Recognition of a Knr4/Smi1-like protein by a helical minibinder

The target is a Knr4/Smi1-like domain-containing protein from Flavobacteriaceae. Its binding site consists mostly of loops, which mix hydrophobic and polar side chains, and includes an acidic C-terminal tail.

Target sequence: MENTFVNLAKPISIKEIEEIENYIGGELPQDFKNHYLKFNGGFPINDRYYMENYDTYTSVNGFIPMKYHYDNNENWTLEETYNHFNKQGFLPSHLIAFASDYGGNKFCIDLNSENIFLVYMDLGNPIENSNAIRKISDNFKSFLDNLEEEDDDDDDV

Starting sequence of the 91-residue binder: SKLKRALKRRLRYIVQAYIAGGRKSIKQNLLDFFNFAINNSGGEPPEEVAEEQLELLRKMLKRAIEEGKLTKEEAEEVLKIAEEAAEKRKQ

Here is the predicted structure of the unmutated complex.
């Protein structure tokens, strides 16, 4: 069953996505663009991801919208995030942040390989510390398809 | 409901991230959370939705204090930020 994303930003068109591609200087994978055409940003209901190579879970807080801010207007868009991280030398130019966990770490898509990475932003500058850049999926579709609902059998506080 | 479970789970993740040292994200996390909760309430008044979630947060923070994972002062800081985030959404 396809995931549900809530609290989306304003819908984005393919022309607007192309403007973003020009801004970041690279082409986004088609499955990534197809997703953003349906869900600009938002917060996935199935939000838990098993990182097989690290035998642990991470949790996706929200996707970063393109062009349009959420109603609270205190978030960054994808291109603003690129400007504040990649252009300032805190992320490699080919790693595009598209989502965050609850600690401010960034889920990134690699424009060169289409692989998905979780980048830890509190282990020093990731450009200088490759241990902060951790591959978690071969591509965006696989990443999305493997977002899970937490086991609902245990409703603890 | 699936949405209600998601709200509880997300609030738990926010508290867990704060405990684990993700202190810089707490304000944005709580703003996003109350937007999520209120916008998806199914028509409940914003103040009732906010108070339900604040009460759940108080229980989570109390447990974290009892388990030695947060100090009382840290829990009070989180609760203050949450109350401010909830108040912004009610206005």
């Amino acid at each position: 069953m396809e995931n549900t994303f809530v609290n989306l930003a304003k819908p984005i068109s393919i022309k607007e996505i192309e403007e973003i591609e020009n801004y970041i200087g690279g082409e986004l994978p088609q499955d990534f663009k197809n997703h953003y055409l349906k869900f600009n940003g938002g917060f996935p209901i199935n939000d838990r991801y098993y990182m097989e190579n690290y035998d642990t879970y991470t949790s996706v807080n929200g996707f970063i919208p393109m062009k349009y801010h959420y109603d609270n207007n205190e978030n960054w868009t994808l291109e603003e995030t690129y400007n504040h991280f990649n252009k300032q030398g805190f992320l490699p130019s080919h790693l595009i942040a598209f989502a965050s966990d609850y600690g401010g770490n960034k889920f990134c898509i690699d424009l060169n390989s289409e692989n998905i990475f979780l980048v830890y932003m509190d282990l020093g500058n990731p450009i200088e510390n490759s241990n902060a850049i951790r591959k978690i999926s071969d591509n965006f579709k696989s990443f999305l398809d493997n977002l899970e609902e937490e086991d609902d059998d245990d409703d603890d506080v | 409901s699936k949405l209600k479970r998601a709200l509880k789970r997300r609030l738990r993740y926010i508290v867990q991230a704060y405990i684990a040292g993700g202190r810089k994200s707490i304000k944005q996390n709580l703003l996003d959370f109350f937007n999520f909760a209120i916008n998806n309430s199914g028509g409940e008044p914003p103040e009732e939705v906010a108070e339900e979630q604040l009460e759940l947060l108080r229980k989570m923070l109390k447990r974290a204090i009892e388990e030695g994972k947060l100090t009382k002062e840290e829990a009070e800081e989180v609760l203050k930020i949450a109350e401010e985030a909830a108040e912004k959404r009610k206005q």

The binder lays its first two helices against target residues Phe43, Ile45, Asn61 and Tyr102. All structures and outcomes here come from computation, not laboratory measurement. Each mutant is compared with the parent sequence, meaning the best design up to that point, and every mutation is in the binder.

Arg5→Asn/Tyr13→Val lowers predicted affinity. Both mutations shorten side chains on helix 1. Position 5 gives up a salt bridge to target Asp152, while position 13 still meets target Tyr102 but loses its packing against Ser59 and hydrogen bond to Glu150. Either change could be responsible, and neither is kept.

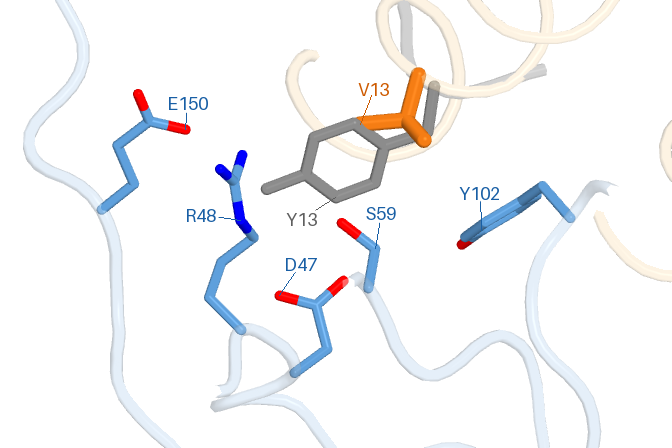
Tyr13→Val near target Ser59, Tyr102 and Glu150, with the old side chain gray, the new one orange and target residues blue. Dashes in these pictures mark polar contacts in a single prediction; the text goes by what most predictions agree on, which may be fewer bonds.

For Phe36→Ile, computed affinity is far higher than the parent's. On helix 2, the phenylalanine lies against target Val6, Phe43 and Ile45, whereas isoleucine meets Asn7 and Phe43. The smaller, branched side chain may fit this surface better, and binder Arg9 also gains a salt bridge to target Glu149. This mutant becomes the parent sequence.

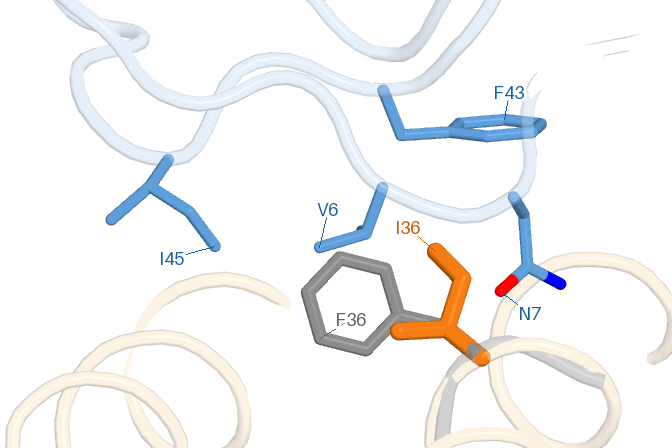
Phe36→Ile beside target Val6, Asn7, Phe43 and Ile45.

The affinity of Lys2→Ala is estimated to be close to the parent's. Alanine, at the start of helix 1, only grazes target Ile45, against which the lysine rests, so that contact appears dispensable. Like all mutants that merely match the parent, this one is set aside.

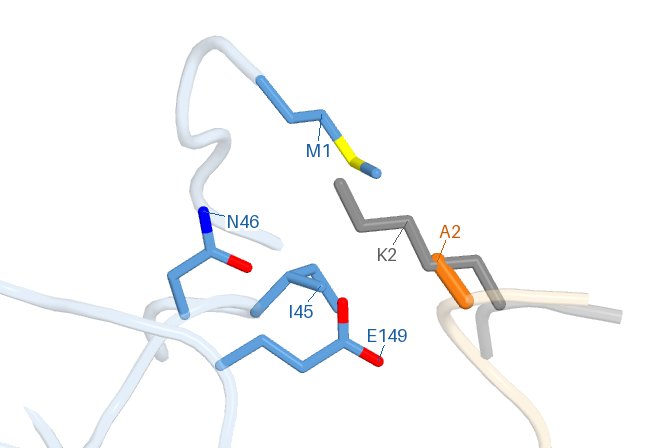
Lys2→Ala near target Ile45, Asn46 and Glu149.

Ala6→Glu is expected to stay level with the parent in affinity. This helix 1 position remains against target Ile45 but now brings a negative charge near target Asp47. Contacts are gained and lost elsewhere, and the rearrangement may absorb any repulsion.

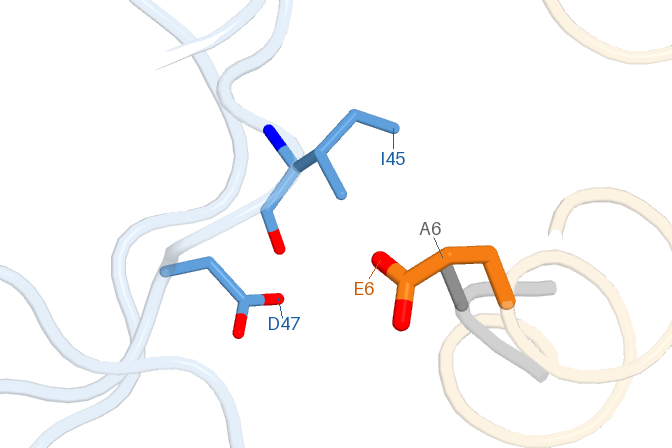
Ala6→Glu beside target Ile45 and Asp47.

Arg10→Lys/Ser25→Tyr leaves predicted affinity essentially unchanged. On helix 1, lysine preserves the arginine's hydrogen bonds to target Tyr102 and the Asn61 backbone, but not its contacts with Phe43, Pro44 or the Asn61 side chain. On helix 2, tyrosine trades a hydrogen bond to the target's Gly104 backbone for packing against Gly103 and Gly104. The mutations may each be neutral or may cancel.

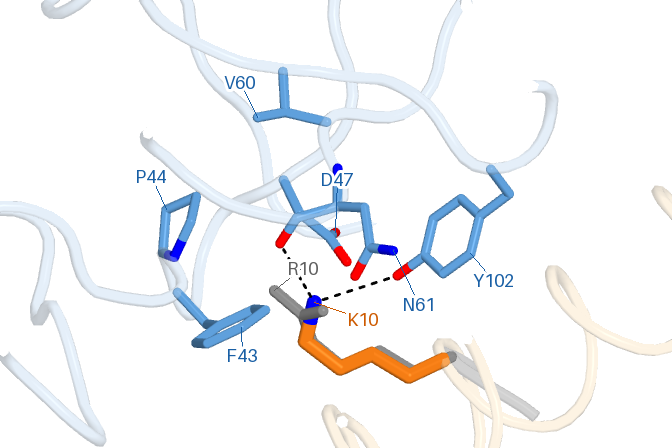
Arg10→Lys among target Phe43, Pro44, Asn61 and Tyr102.

For Lys8→His/Asn35→His, modelled affinity is similar to the parent's. His8 on helix 1 settles against target Val157, which the lysine only brushes. His35 on helix 2 retains a main-chain hydrogen bond to target Asn7 and adds packing and further hydrogen bonding there. These extra contacts bring no evident benefit.

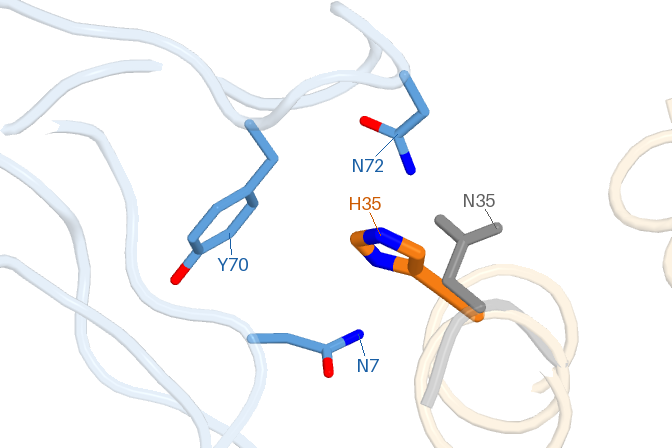
Asn35→His near target Asn7, Tyr70 and Asn72.

The affinity of Arg10→Met/Gly22→Thr is estimated to be far below the parent's. Methionine cannot reproduce the arginine's hydrogen bonds to target Pro44, Asn61 and Tyr102, and binder Asn29 and Asn40 lose hydrogen bonds too. Thr22, in a binder loop, makes fuller contact with target Gly103 than glycine does. Loss of the polar network is the likely cause, although replacing a flexible loop glycine could also contribute.

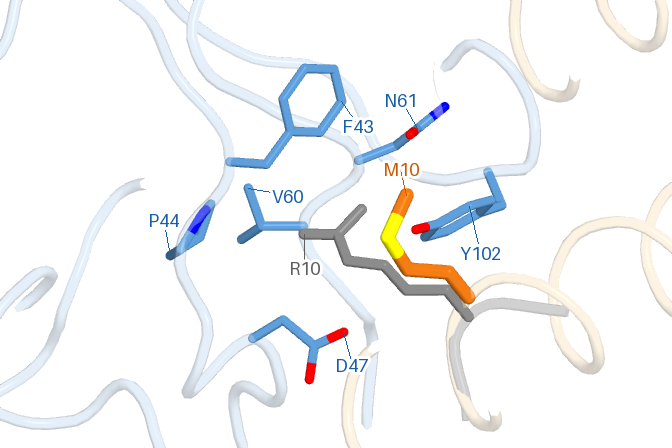
Arg10→Met among target Phe43, Pro44, Asn61 and Tyr102.

Arg9→Asn/Lys59→Val is expected to hold affinity at the parent's level. Position 9 on helix 1 loses salt bridges to target Asp47 and Glu149 and a hydrogen bond to the Ile45 backbone, but stays against Glu150. Position 59 on helix 3 lets go of target Val157. These salt bridges apparently count for little, perhaps because water competes for the charges.

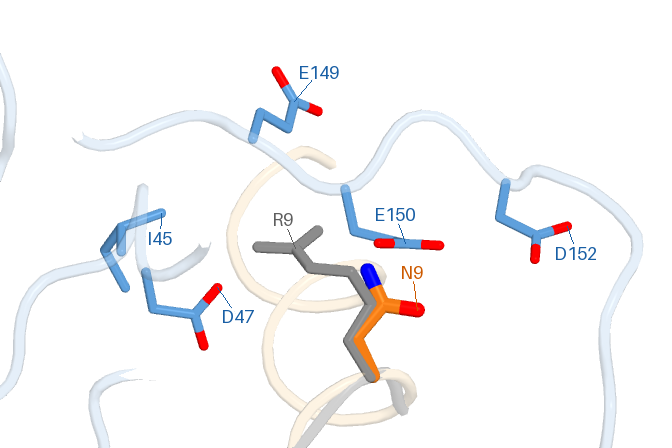
Arg9→Asn near target Ile45, Asp47, Glu149 and Glu150.

Ser25→Tyr/Leu56→Val raises predicted affinity. Tyrosine again replaces the serine's hydrogen bond with packing over target Gly103 and Gly104, whose lack of side chains leaves backbone open to an aromatic ring. Position 56 on helix 3 has no lasting target contact with either side chain. The ring is a plausible source of the gain, but it is never tested alone, and both mutations pass into the parent sequence.

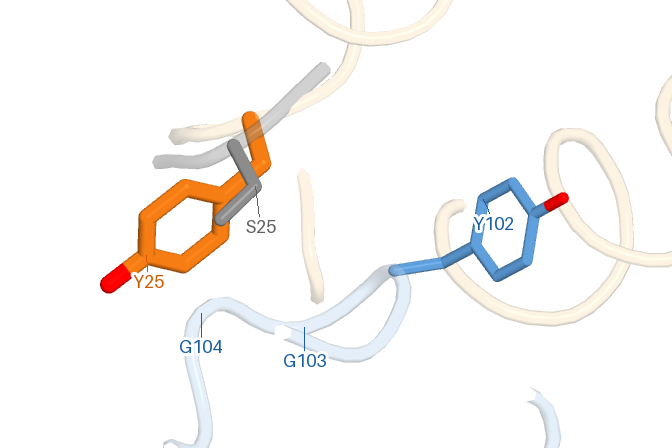
Ser25→Tyr beside target Tyr102, Gly103 and Gly104.

For Leu3→Ile/Arg89→Ala, computed affinity is higher than the parent's. Ile3 on helix 1 sits against target Ile45, which leucine scarcely reaches. Ala89 on helix 4 lightly touches target Asn72, whereas the arginine has no stable target partner. Binder Leu31, Asn35 and Lys88 also gain contacts with the target's Asn72–Asn73 loop, suggesting that the binder seats better overall. Both mutations are carried forward.

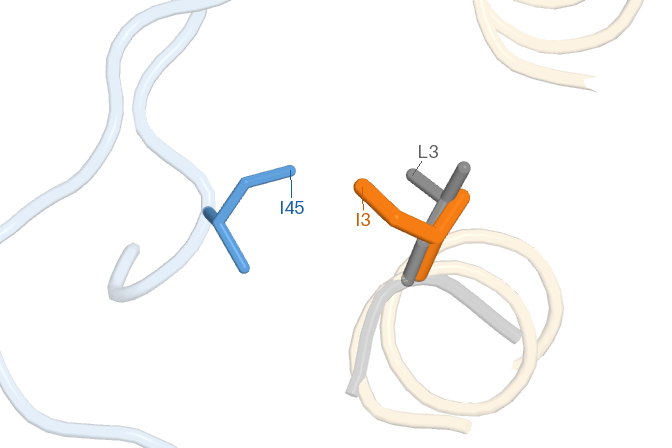
Leu3→Ile beside target Ile45.

The affinity of Arg5→Leu/Arg9→Tyr is estimated to be far lower than the parent's. Helix 1 loses its salt bridges from these positions to target Glu149 and Asp47. Both new side chains lie against target Glu150, with leucine also meeting Asp152 and tyrosine bonding to the Asp151 backbone. Since asparagine is tolerated at position 9, the cost may come from losing Arg5, removing both charges together or placing hydrophobic bulk among carboxylates.

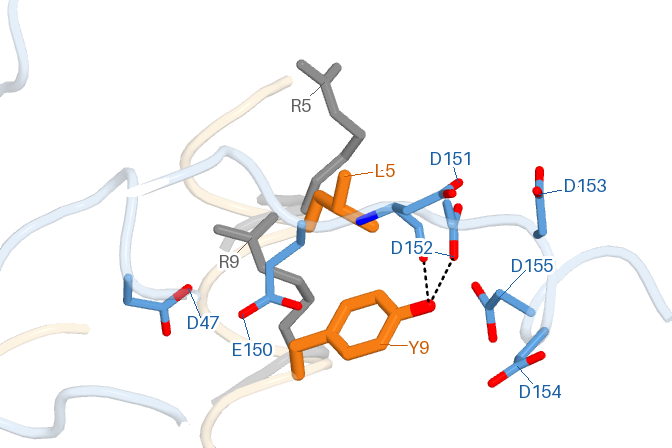
Arg5→Leu/Arg9→Tyr near target Asp47, Glu150, Asp151 and Asp152.

Arg10→Lys/Arg63→Lys is expected to match the parent's affinity. Lys10 keeps the salt bridge to target Asp47 and the hydrogen bond to the Pro44 backbone, but drops those to Asn61 and Tyr102. Lys63 on helix 3 turns a glancing contact with target Asp156 into a salt bridge. Lysine again seems an adequate substitute at position 10.

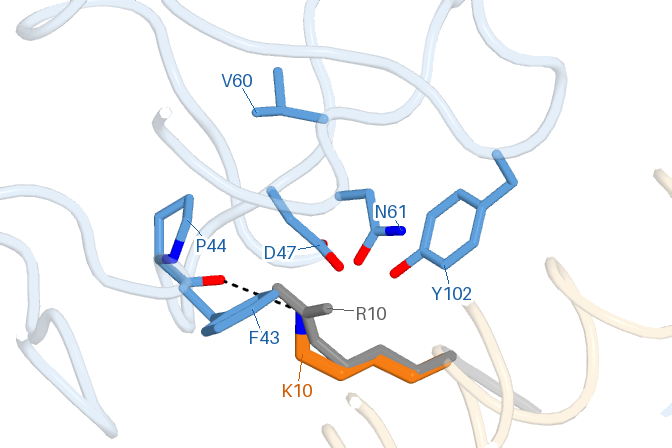
Arg10→Lys among target Pro44, Asp47, Asn61 and Tyr102.

Asp32→Asn/Arg63→Lys keeps predicted affinity about the same. Like the aspartate, Asn32 on helix 2 rests against target Phe43 and hydrogen-bonds to Asn73, so its role appears not to require a charge. Lys63 again pairs with target Asp156 without clear advantage.

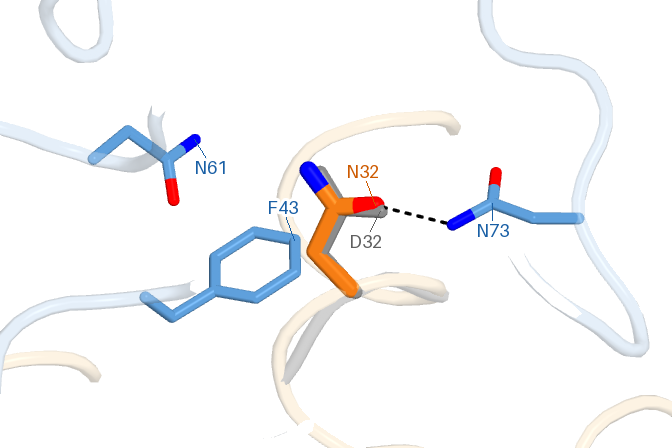
Asp32→Asn near target Phe43, Asn61 and Asn73.

For Arg63→Ile/Lys69→Arg, modelled affinity is comparable to the parent's. Position 63 loses its faint contact with target Asp155 and Asp156, and loop position 69 its hydrogen bond to the Val157 backbone. Binder Lys8 and Arg12 also shed tail contacts, suggesting that the tip of the tail contributes little.

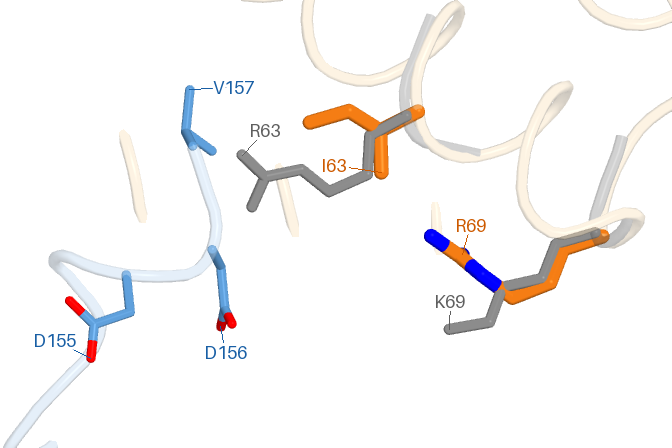
Arg63→Ile/Lys69→Arg with target Asp155, Asp156 and Val157.

The affinity of Lys2→Glu/Ile65→Val is estimated to be near the parent's. Glu2 stays against target Ile45 but forfeits the lysine's contacts with Asn46 and Glu149. Position 65 on helix 3 has no persistent target contact before or after. Even charge reversal thus seems tolerable at position 2.

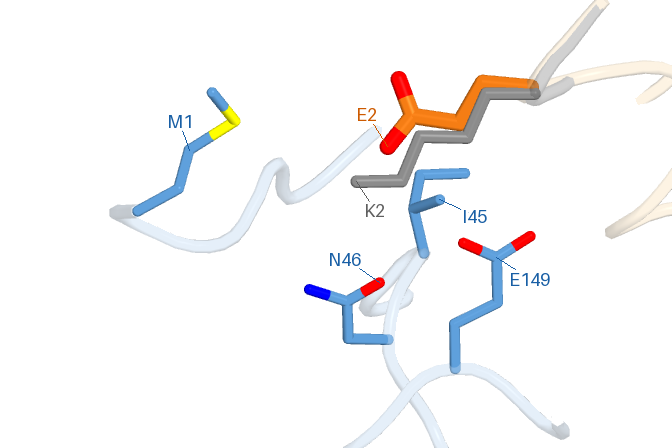
Lys2→Glu near target Ile45, Asn46 and Glu149.

Arg12→Lys/Gln28→Arg is expected to remain level with the parent in affinity. On helix 1, position 12 shifts its salt bridge from target Glu150 to Asp152 and adds a hydrogen bond to the Asp154 backbone. On helix 2, position 28 loses its hydrogen bond to target Asn73. The tail's many carboxylates may offer interchangeable partners.

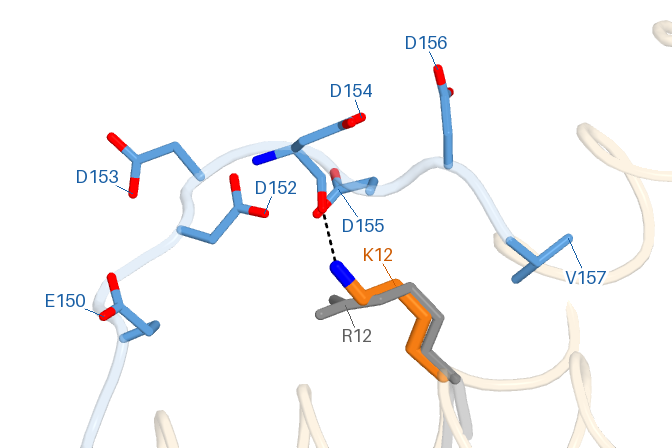
Arg12→Lys beside target Glu150, Asp152, Asp154, Asp156 and Val157.

The best design overall is Leu3→Ile/Ser25→Tyr/Phe36→Ile/Leu56→Val/Arg89→Ala. Its interface is modelled with confidence, and its predicted affinity is far above that of the starting binder.

Final sequence: SKIKRALKRRLRYIVQAYIAGGRKYIKQNLLDFFNIAINNSGGEPPEEVAEEQLEVLRKMLKRAIEEGKLTKEEAEEVLKIAEEAAEKAKQ

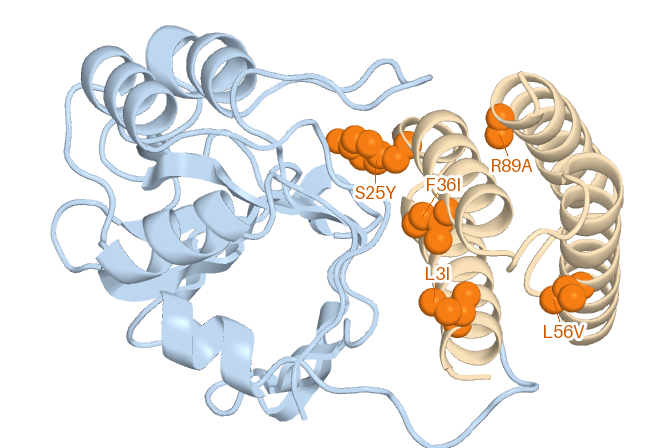
The final complex, with the target pale blue, the binder pale orange and side chains that differ from the start as orange spheres.

The predictions favor a binder with a positively charged hydrogen-bond donor, arginine or lysine, at position 10, facing target Pro44, Asp47, Asn61 and Tyr102. Around it they favor well-fitted packing, most clearly isoleucine rather than phenylalanine at position 36, beside target Phe43. Paired mutations also support binder Tyr25 over target Gly103 and Gly104, binder Ile3 against target Ile45, and retention of binder Tyr13 and Arg5. Binder Asn29 bonds to target Asn61 and Tyr102, though its importance is untested.

The predictions argue against a nonpolar residue at position 10, shortening positions 5 and 13 together, and replacing both arginines at positions 5 and 9 with bulky uncharged groups. Binder positions 2, 6 and 32 appear more forgiving, and extra contacts with the tip of the acidic tail bring little predicted gain.